# A helical minibinder on a HicB family antitoxin

The surface that this binder covers on its target, a bacterial HicB family antitoxin, has three parts: a helix bearing hydrophobic and acidic side chains, a neighboring patch of strands, and an acidic loop. The binder has 64 residues and two helices. The first runs along the target's helix and strands, and the second meets the loop.

Target sequence: MKLSDQYLKIVEWSEEDQCYIGHCPGLMLGGIHGDDEAKVYKELCKNVEEWIDIYNLDGTPIPKSTAGKKYSGKFNLRVGKELHEQLSIGALRKGESLNSYCLKMLQGLHSYHP

Starting binder: QESLSTYRKLYKLERRNLIKALELLEKKIENGIDPERMQERYNEVKETLEELESEYYEEVKKRQ

Backbone model:
């Protein structure tokens, strides 16, 4: 397994740029632009290896891996005292836990657009 | 703080990719592919390139 395999690589069509763009978030800044999806992926892989080689050559700590991460489903959010009170009262009125009440709102608002 | 050597090498890679993006957008403008929108995108990417170059110049100057 190559070190570059530990970094998430994304190639997607950009309506904004009318081309494919390859990204490697957390390692590479910017993207690889091109009209051929397969060629963009090849160039992306080459670029990721070049970025890694620079870190290794100079002995600079390489950014943490981004591929295959596990997510716990827990995170902390600071909402301020007023909103915290409003959410808590709203959950009580619905007969729900604060977590369940907030989760329903987040699920209803969040959408994934590939 | 990363070494100046590392910073210069990463800058060169990022700059190269931005220049390639500009070349692609310019070709689309020349070929009439949504040229008003592509010109707008070209200008945005050009600004990003200029910001990158400015930040690099100031950082190198600071370390002299």
């Amino acid at each position: 397994m190559k070190l570059s395999d530990q970094y998430l690589k994304i190639v997607e069509w950009s309506e904004e740029d009318q081309c494919y763009i390859g990204h490697c978030p957390g390692l590479m800044l910017g993207g690889i632009h091109g009209d051929d999806e397969a060629k963009v992926y090849k160039e992306l892989c080459k670029n990721v290896e070049e970025w890694i080689d620079i870190y290794n050559l100079d002995g600079t700590p390489i950014p943490k891996s981004t591929a295959g991460k596990k997510y716990s489903g827990k995170f902390n959010l600071r909402v301020g005292k007023e909103l915290h009170e409003q959410l808590s009262i709203g959950a009580l009125r619905k007969g729900e836990s604060l977590n369940s009440y907030c989760l329903k709102m987040l699920q209803g608002l969040h959408s994934y657009h590939p | 703080q990363e070494s100046l050597s590392t910073y210069r090498k990463l800058y060169k890679l990022e700059r190269r990719n931005l220049i390639k993006a500009l070349e692609l957008l310019e070709k689309k403008i020349e070929n009439g592919i949504d040229p008003e929108r592509m010109q707008e995108r070209y200008n945005e990417v050009k600004e990003t390139l200029e910001e990158l170059e400015s930040e690099y110049y100031e950082e190198v100057k600071k370390r002299q």

All complexes described here are computed models, and the binding outcomes are predictions drawn from them rather than measurements. Each variant carries mutations in the binder and is compared with the template, the best design up to that point.

## The first helix and the target's Asp58

The first variant combines K9Q, R16Q and L24E. Lys9 lies against the target's Ile54 and pairs with Asp58, Arg16 pairs with its Glu50, and Leu24 covers its Cys19, His33 and Gly34. With these mutations, the binder ends up binding worse in the prediction. Both salt bridges disappear, and Glu24 packs only against His33 while approaching the target's Asp35. Repulsion between these carboxylates may contribute.

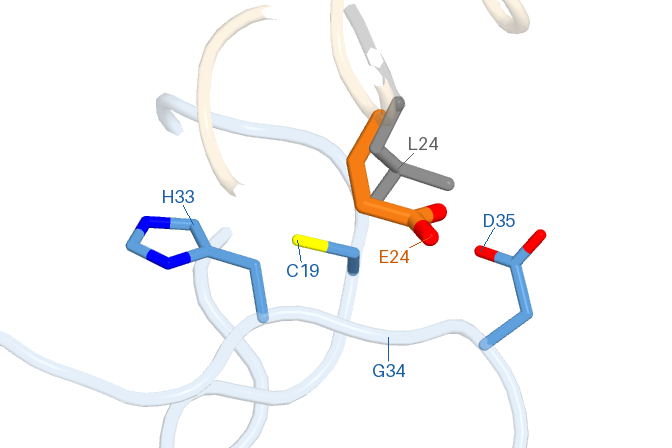
L24E, with the old side chain in gray, the new in orange, and target Cys19, His33, Gly34 and Asp35 in blue. In every panel, a dashed line is a polar contact in that particular model; a bond that most other predictions lack is treated as absent in the text.

K9V and E14T replace the same lysine and a glutamate that rests on the target's Leu29. The predicted effect on binding is unfavorable. Val9 retains the contact with target Ile54 but cannot pair with Asp58, and Thr14 only grazes the target's Leu29 and Trp51. Both new residues are short and beta-branched, which may cost reach and helix stability.

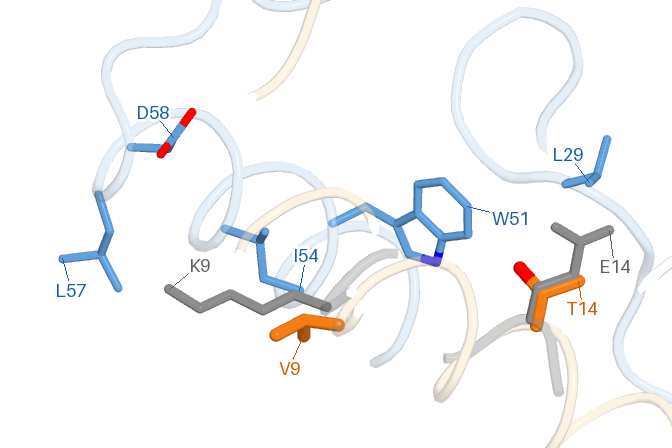
K9V and E14T beside target Leu29, Trp51, Ile54 and Asp58.

S5E and T6A remove two hydroxyl groups. Ser5 hydrogen bonds to the target's Asp58, and Thr6 to both Asp58 and Thr60. Given this pair, predicted binding rises, and the variant becomes the template. Glu5 makes no lasting contact, Ala6 rests on Asp58, and the binder's Ser3 takes over hydrogen bonding to that aspartate, while Lys9 loses its salt bridge. The new residues both favor helices and may steady the start of this one.

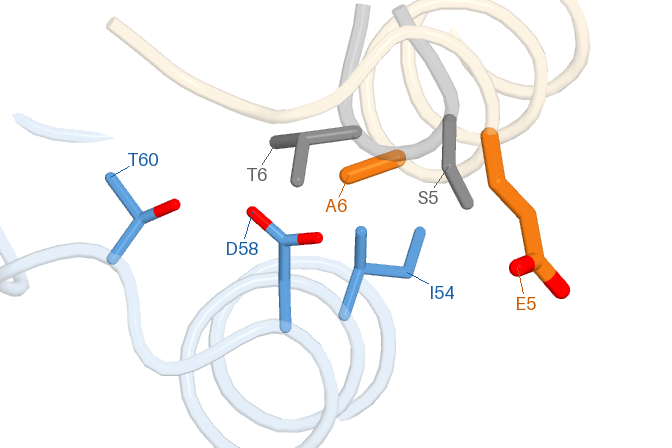
T6A and S5E near target Ile54, Asp58 and Thr60.

## The face around the target's Trp51

E14Q alters the residue on the target's Leu29, and K62R one with no stable target contact. If both are applied, binding is expected to stay flat, so the template stands. Gln14 reaches the target's Trp51 as well as Leu29, and Arg62 remains uninvolved. Merely touching the tryptophan seems to add little.

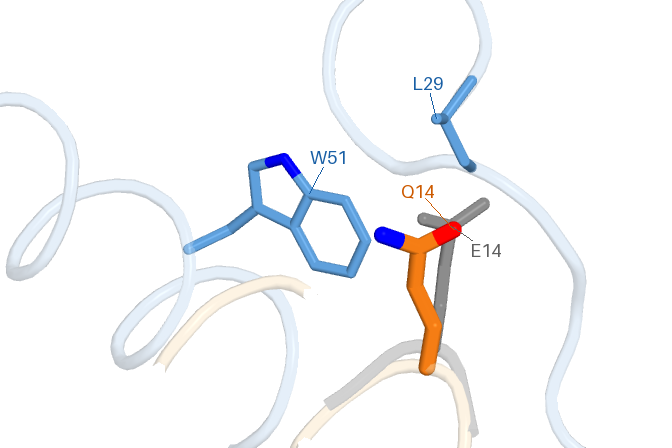
E14Q beside target Leu29 and Trp51.

L10I, R16Q and R37M come together. Leu10 nestles among the target's Trp51, Ile54 and Tyr55, Arg16 pairs with its Glu50, and Arg37 brushes its Glu15 and Glu16. The binder ends up with far worse predicted binding. It cannot be placed reliably on the target, so there are no new contacts to interpret. Poor fit of isoleucine and loss of the Arg16 charge are both possible causes.

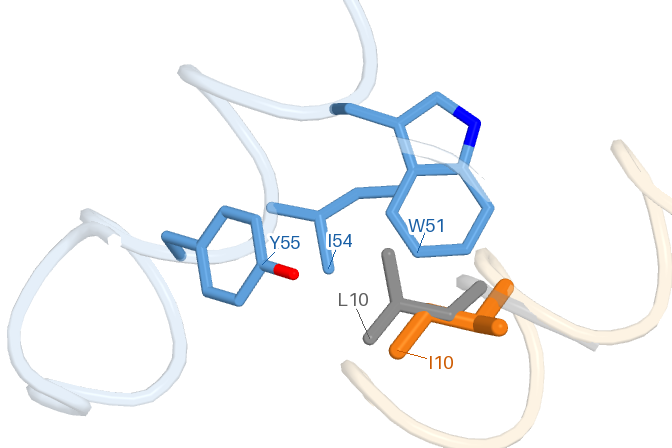
L10I with target Trp51, Ile54 and Tyr55.

## The two ends of the interface and the second helix

A6G and M38Y change an alanine on the target's Asp58 and a methionine on its Asp17 and Gln18. The computed effect is strongly unfavorable. Gly6 scarcely reaches the target, and Tyr38 keeps only Gln18. Glycine may loosen the helix, and a rigid ring may follow this surface less well than flexible methionine.

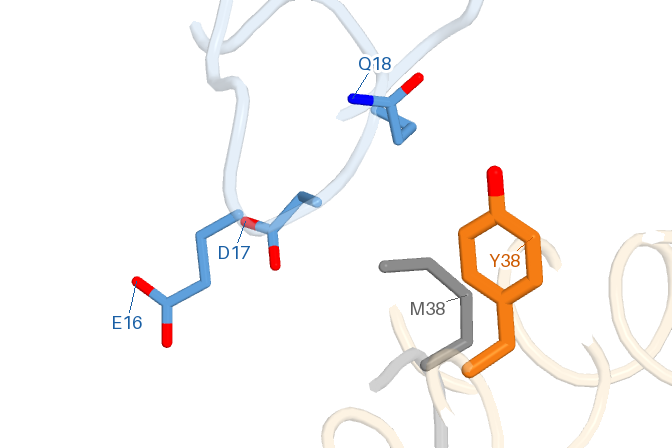
M38Y beside target Glu16, Asp17 and Gln18.

Y42F and E47A affect second-helix residues that have no persistent partner on the target. Given these mutations, modeled binding stays level, and neither is kept. The new side chains do not engage the target either, which probably explains the result.

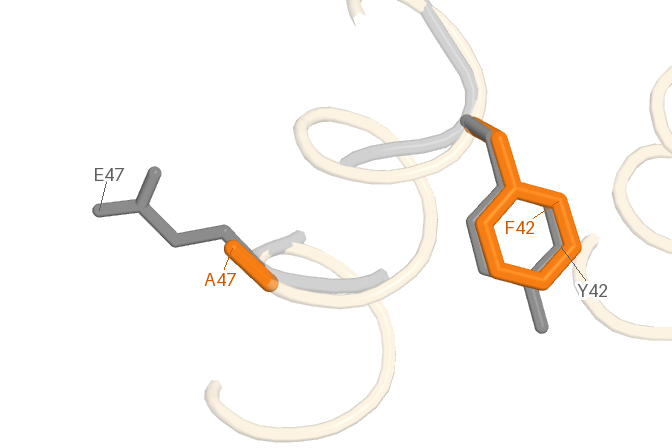
Y42F and E47A, with no target residue close enough to be drawn.

## Along the target's helix

L13A and N17Y replace a leucine lying across the target's Glu50, Trp51 and Ile54 and an asparagine hydrogen bonded to its Asn47. If both are made, binding is predicted to go down sharply. No dependable bound arrangement emerges. Alanine may leave a hollow and tyrosine may crowd the center of the interface, but their effects cannot be separated.

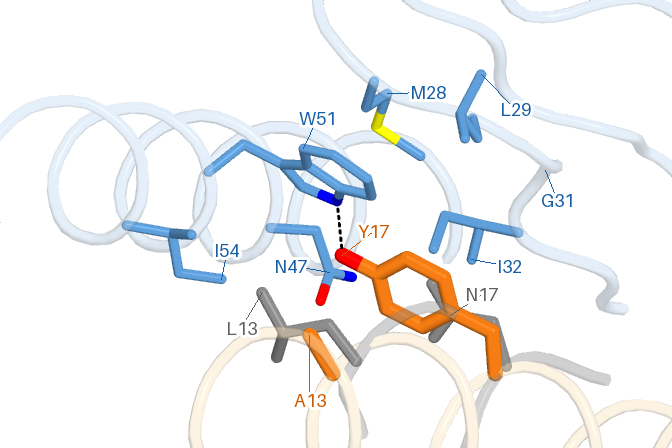
N17Y and L13A among target Leu29, Ile32, Asn47, Trp51 and Ile54.

E2M and E14R replace two glutamates, one skimming the target's Asp58 and Thr60, the other on its Leu29. The binder ends up binding better in the model, and both mutations enter the template. Met2 settles on the target's Tyr55 and Thr60, while Leu10 gives up Tyr55. Arg14 spans the target's Leu29 and Trp51. Glutamine made those same contacts without benefit, so the gain may come from the methionine or from a more positive charge facing an acidic target.

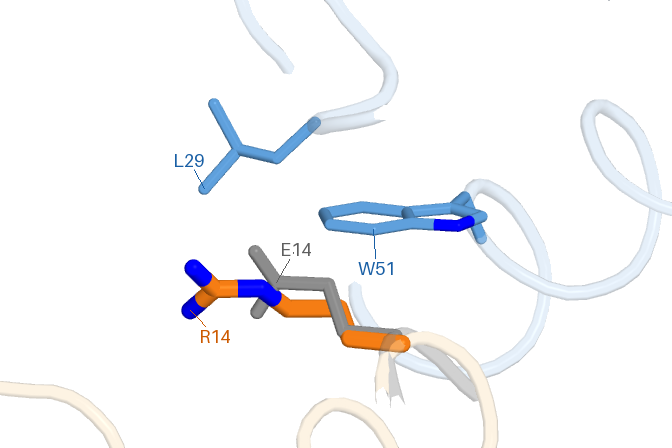
E14R beside target Leu29 and Trp51.

## The acidic loop and the strands

M38H and R41N alter the methionine on the target's Asp17 and Gln18 and an arginine that forms salt bridges with its Glu16 and Asp17. The prediction is highly unfavorable. His38 touches only Gln18, and Asn41 hydrogen bonds to the backbone of Glu16. A neutral hydrogen bond is probably a poor substitute for charge pairing with this loop.

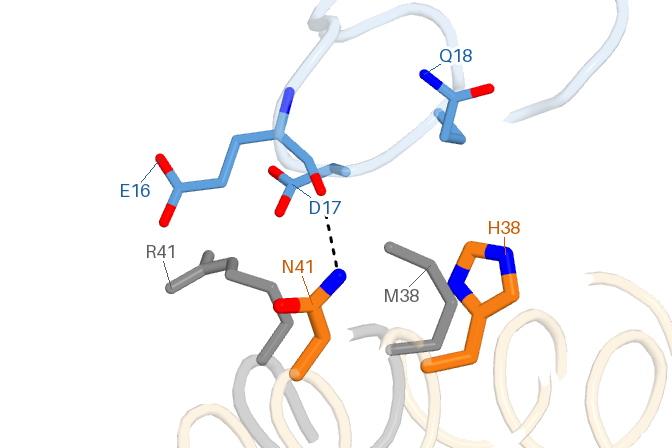
M38H and R41N with target Glu16, Asp17 and Gln18.

R16S and N17D change the partners of the target's Glu50 and Asn47, respectively. Predicted binding, given this pair, drops steeply. Ser16 loses the salt bridge, and Asp17 of the binder turns to the target's Gly31 and His33, hydrogen bonding to the latter. These new contacts apparently cannot offset the lost ones and the more negative charge.

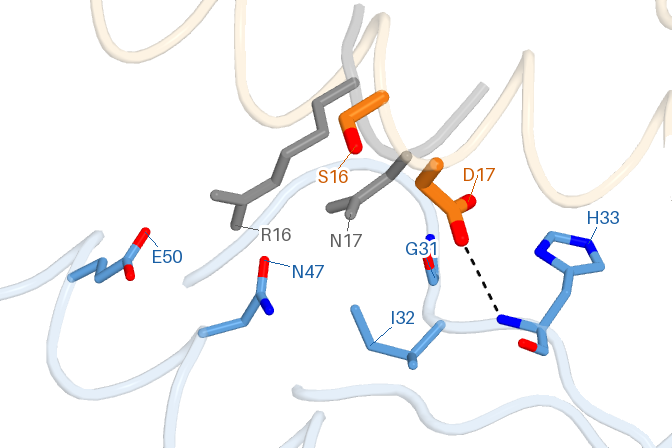
N17D and R16S near target Gly31, His33, Asn47 and Glu50.

L10T and L24K replace one leucine on the target's Trp51 and Ile54 and another on its Cys19, His33 and Gly34. If they are applied, binding is expected to go down. Thr10 keeps the same partners, while Lys24 loses Cys19. Both sites probably prefer a nonpolar side chain, consistent with the earlier result for glutamate at position 24.

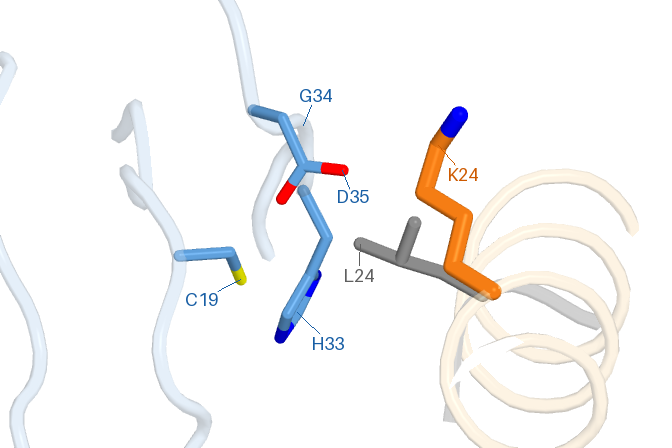
L24K beside target Cys19, His33, Gly34 and Asp35.

K28M comes with M38F. Lys28 lies on the target's Gln18, hydrogen bonds to its backbone and pairs with Asp35, while Met38 covers the target's Asp17 and Gln18. The binder ends up with much weaker computed binding. Met28 retains only the packing on Gln18, and Phe38 keeps both of methionine's partners. Loss of lysine's polar interactions is a plausible cause, though the ring may also fit poorly.

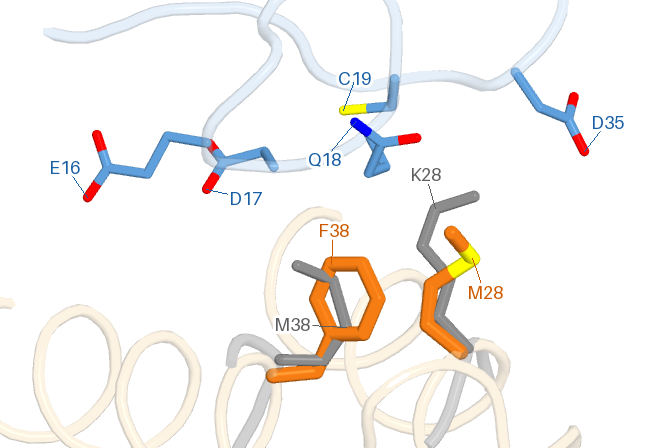
M38F and K28M with target Asp17, Gln18 and Asp35.

L25F, E40R and K46M change a leucine that just reaches the target's Asp17 and two residues without stable contacts. The predicted effect is favorable, and all three join the template. Phe25 packs against the target's Asp17 and His33, Arg40 pairs with its Glu16, and Met46 stays uninvolved. The binder's Arg37 also engages the loop at Glu15 and Glu16. Added packing and better charge complementarity may both help.

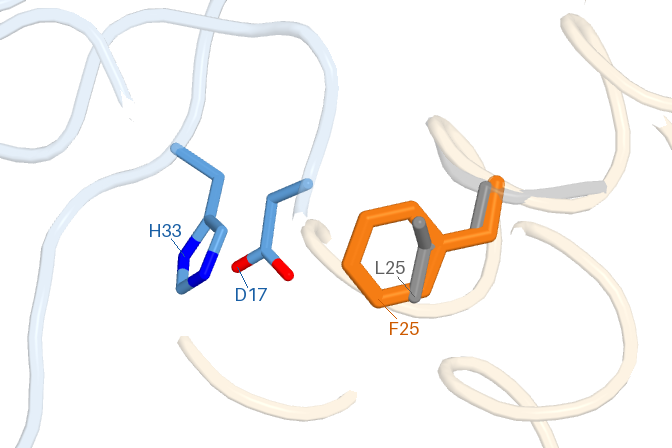
L25F beside target Asp17 and His33.

K9G and L24F replace the lysine on the target's Ile54 and the leucine on its Cys19, His33 and Gly34. Given these mutations, modeled binding drops. Gly9 hardly meets Ile54. Phe24 extends to the target's Asp35, but the binder's Lys28 loses its hydrogen bond to Gln18. Glycine may weaken the helix, or the larger ring may disturb its neighbor.

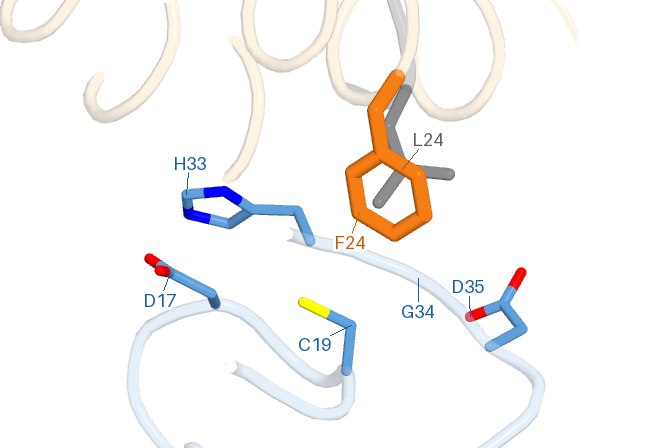
L24F with target Cys19, His33, Gly34 and Asp35.

K28Y, M38T and R41K alter the residues that together hold the target's Glu16, Asp17, Gln18 and Asp35. If all three are made, binding is predicted to go down. Tyr28 keeps the Gln18 interactions but not the salt bridge to Asp35, which the binder's Lys27 picks up. Lys41 pairs with both Glu16 and Asp17, while Thr38 falls out of contact. Lost packing at position 38 may be part of the cost.

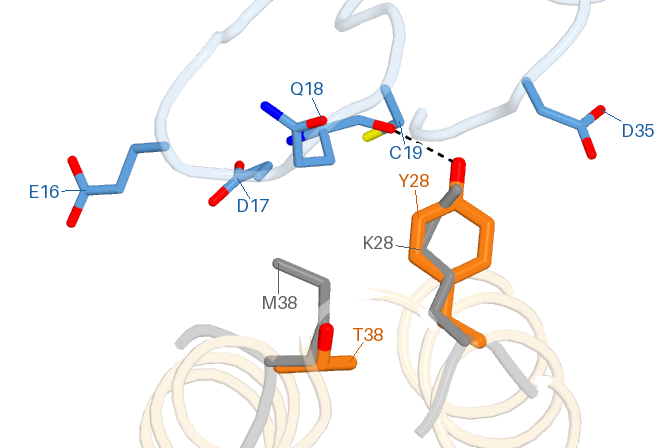
K28Y and M38T near target Glu16, Asp17, Gln18 and Asp35.

## Partners of the target's Trp51 and Glu16

R14K and R40Q replace one arginine on the target's Leu29 and Trp51 and another paired with its Glu16. The binder ends up binding worse in the prediction. Lys14 keeps only Trp51, Gln40 loses the salt bridge, and the binder's Met2 shifts off the target's Tyr55 and Thr60. Arginine's broad, flat end may support the packing around position 14 better than lysine does.

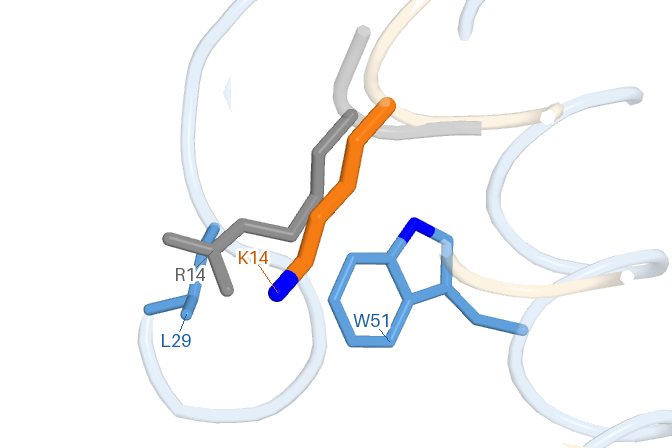
R14K beside target Leu29 and Trp51.

L13I and R40N change the leucine on the target's Glu50, Trp51 and Ile54 and, again, the arginine paired with its Glu16. No appreciable effect is predicted, and the template is retained. Ile13 touches only Glu50, and Asn40 has no steady partner. The lost contacts do not explain the level outcome, which suggests that the Arg40 salt bridge is dispensable.

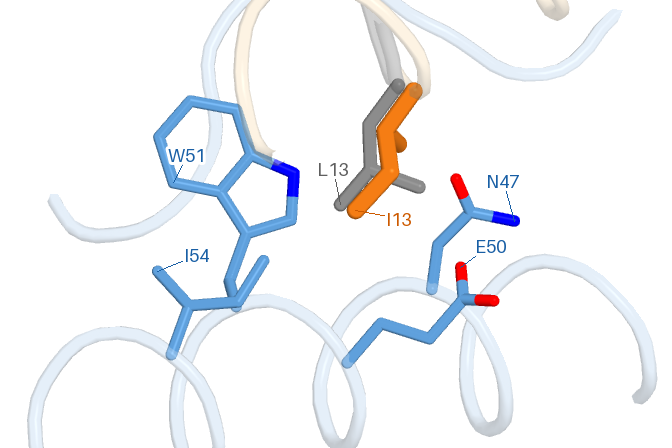
L13I with target Asn47, Glu50, Trp51 and Ile54.

## The whole interface

The best design carries E2M, S5E, T6A, E14R, L25F, E40R and K46M. It is predicted to bind far better than the starting binder, and its interface is modeled with confidence.

Final binder: QMSLEAYRKLYKLRRRNLIKALELFEKKIENGIDPERMQRRYNEVMETLEELESEYYEEVKKRQ

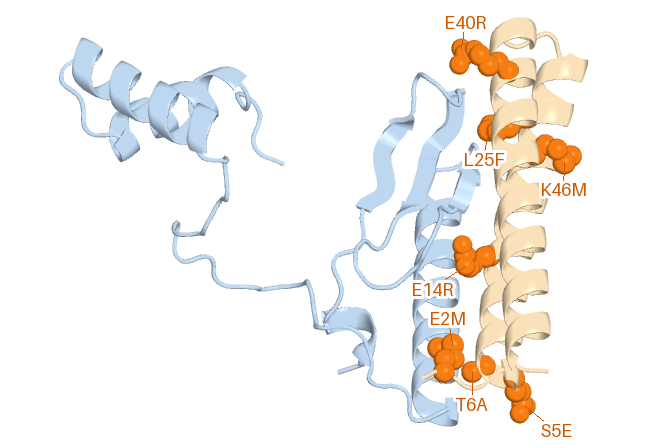
The final complex, with the target in pale blue, the binder in pale orange, and side chains that differ from the start as orange spheres.

Because the mutations come in groups, preferences at single positions remain inferences. Against the target's helix, the predictions favor nonpolar binder side chains: leucine at 10, leucine or isoleucine at 13, and methionine at 2. Around them they favor Ala6 and Arg14, with Ser3, Arg16 and Asn17 as polar partners for the target's Asp58, Glu50 and Asn47.

Over the strands and loop, they favor the binder's Leu24, Phe25 and flexible Met38 for packing, Lys28 to hold the target's Gln18 and Asp35, and a positive side chain at 41 facing its Glu16 and Asp17. Binder positions 40, 42, 47 and 62 appear more tolerant.

The predictions disfavor variants that put glycine in the first helix, a charge at 24, a ring at 38, or tyrosine or aspartate at 17, as well as those that remove the positive charge at 16, 28 or 41.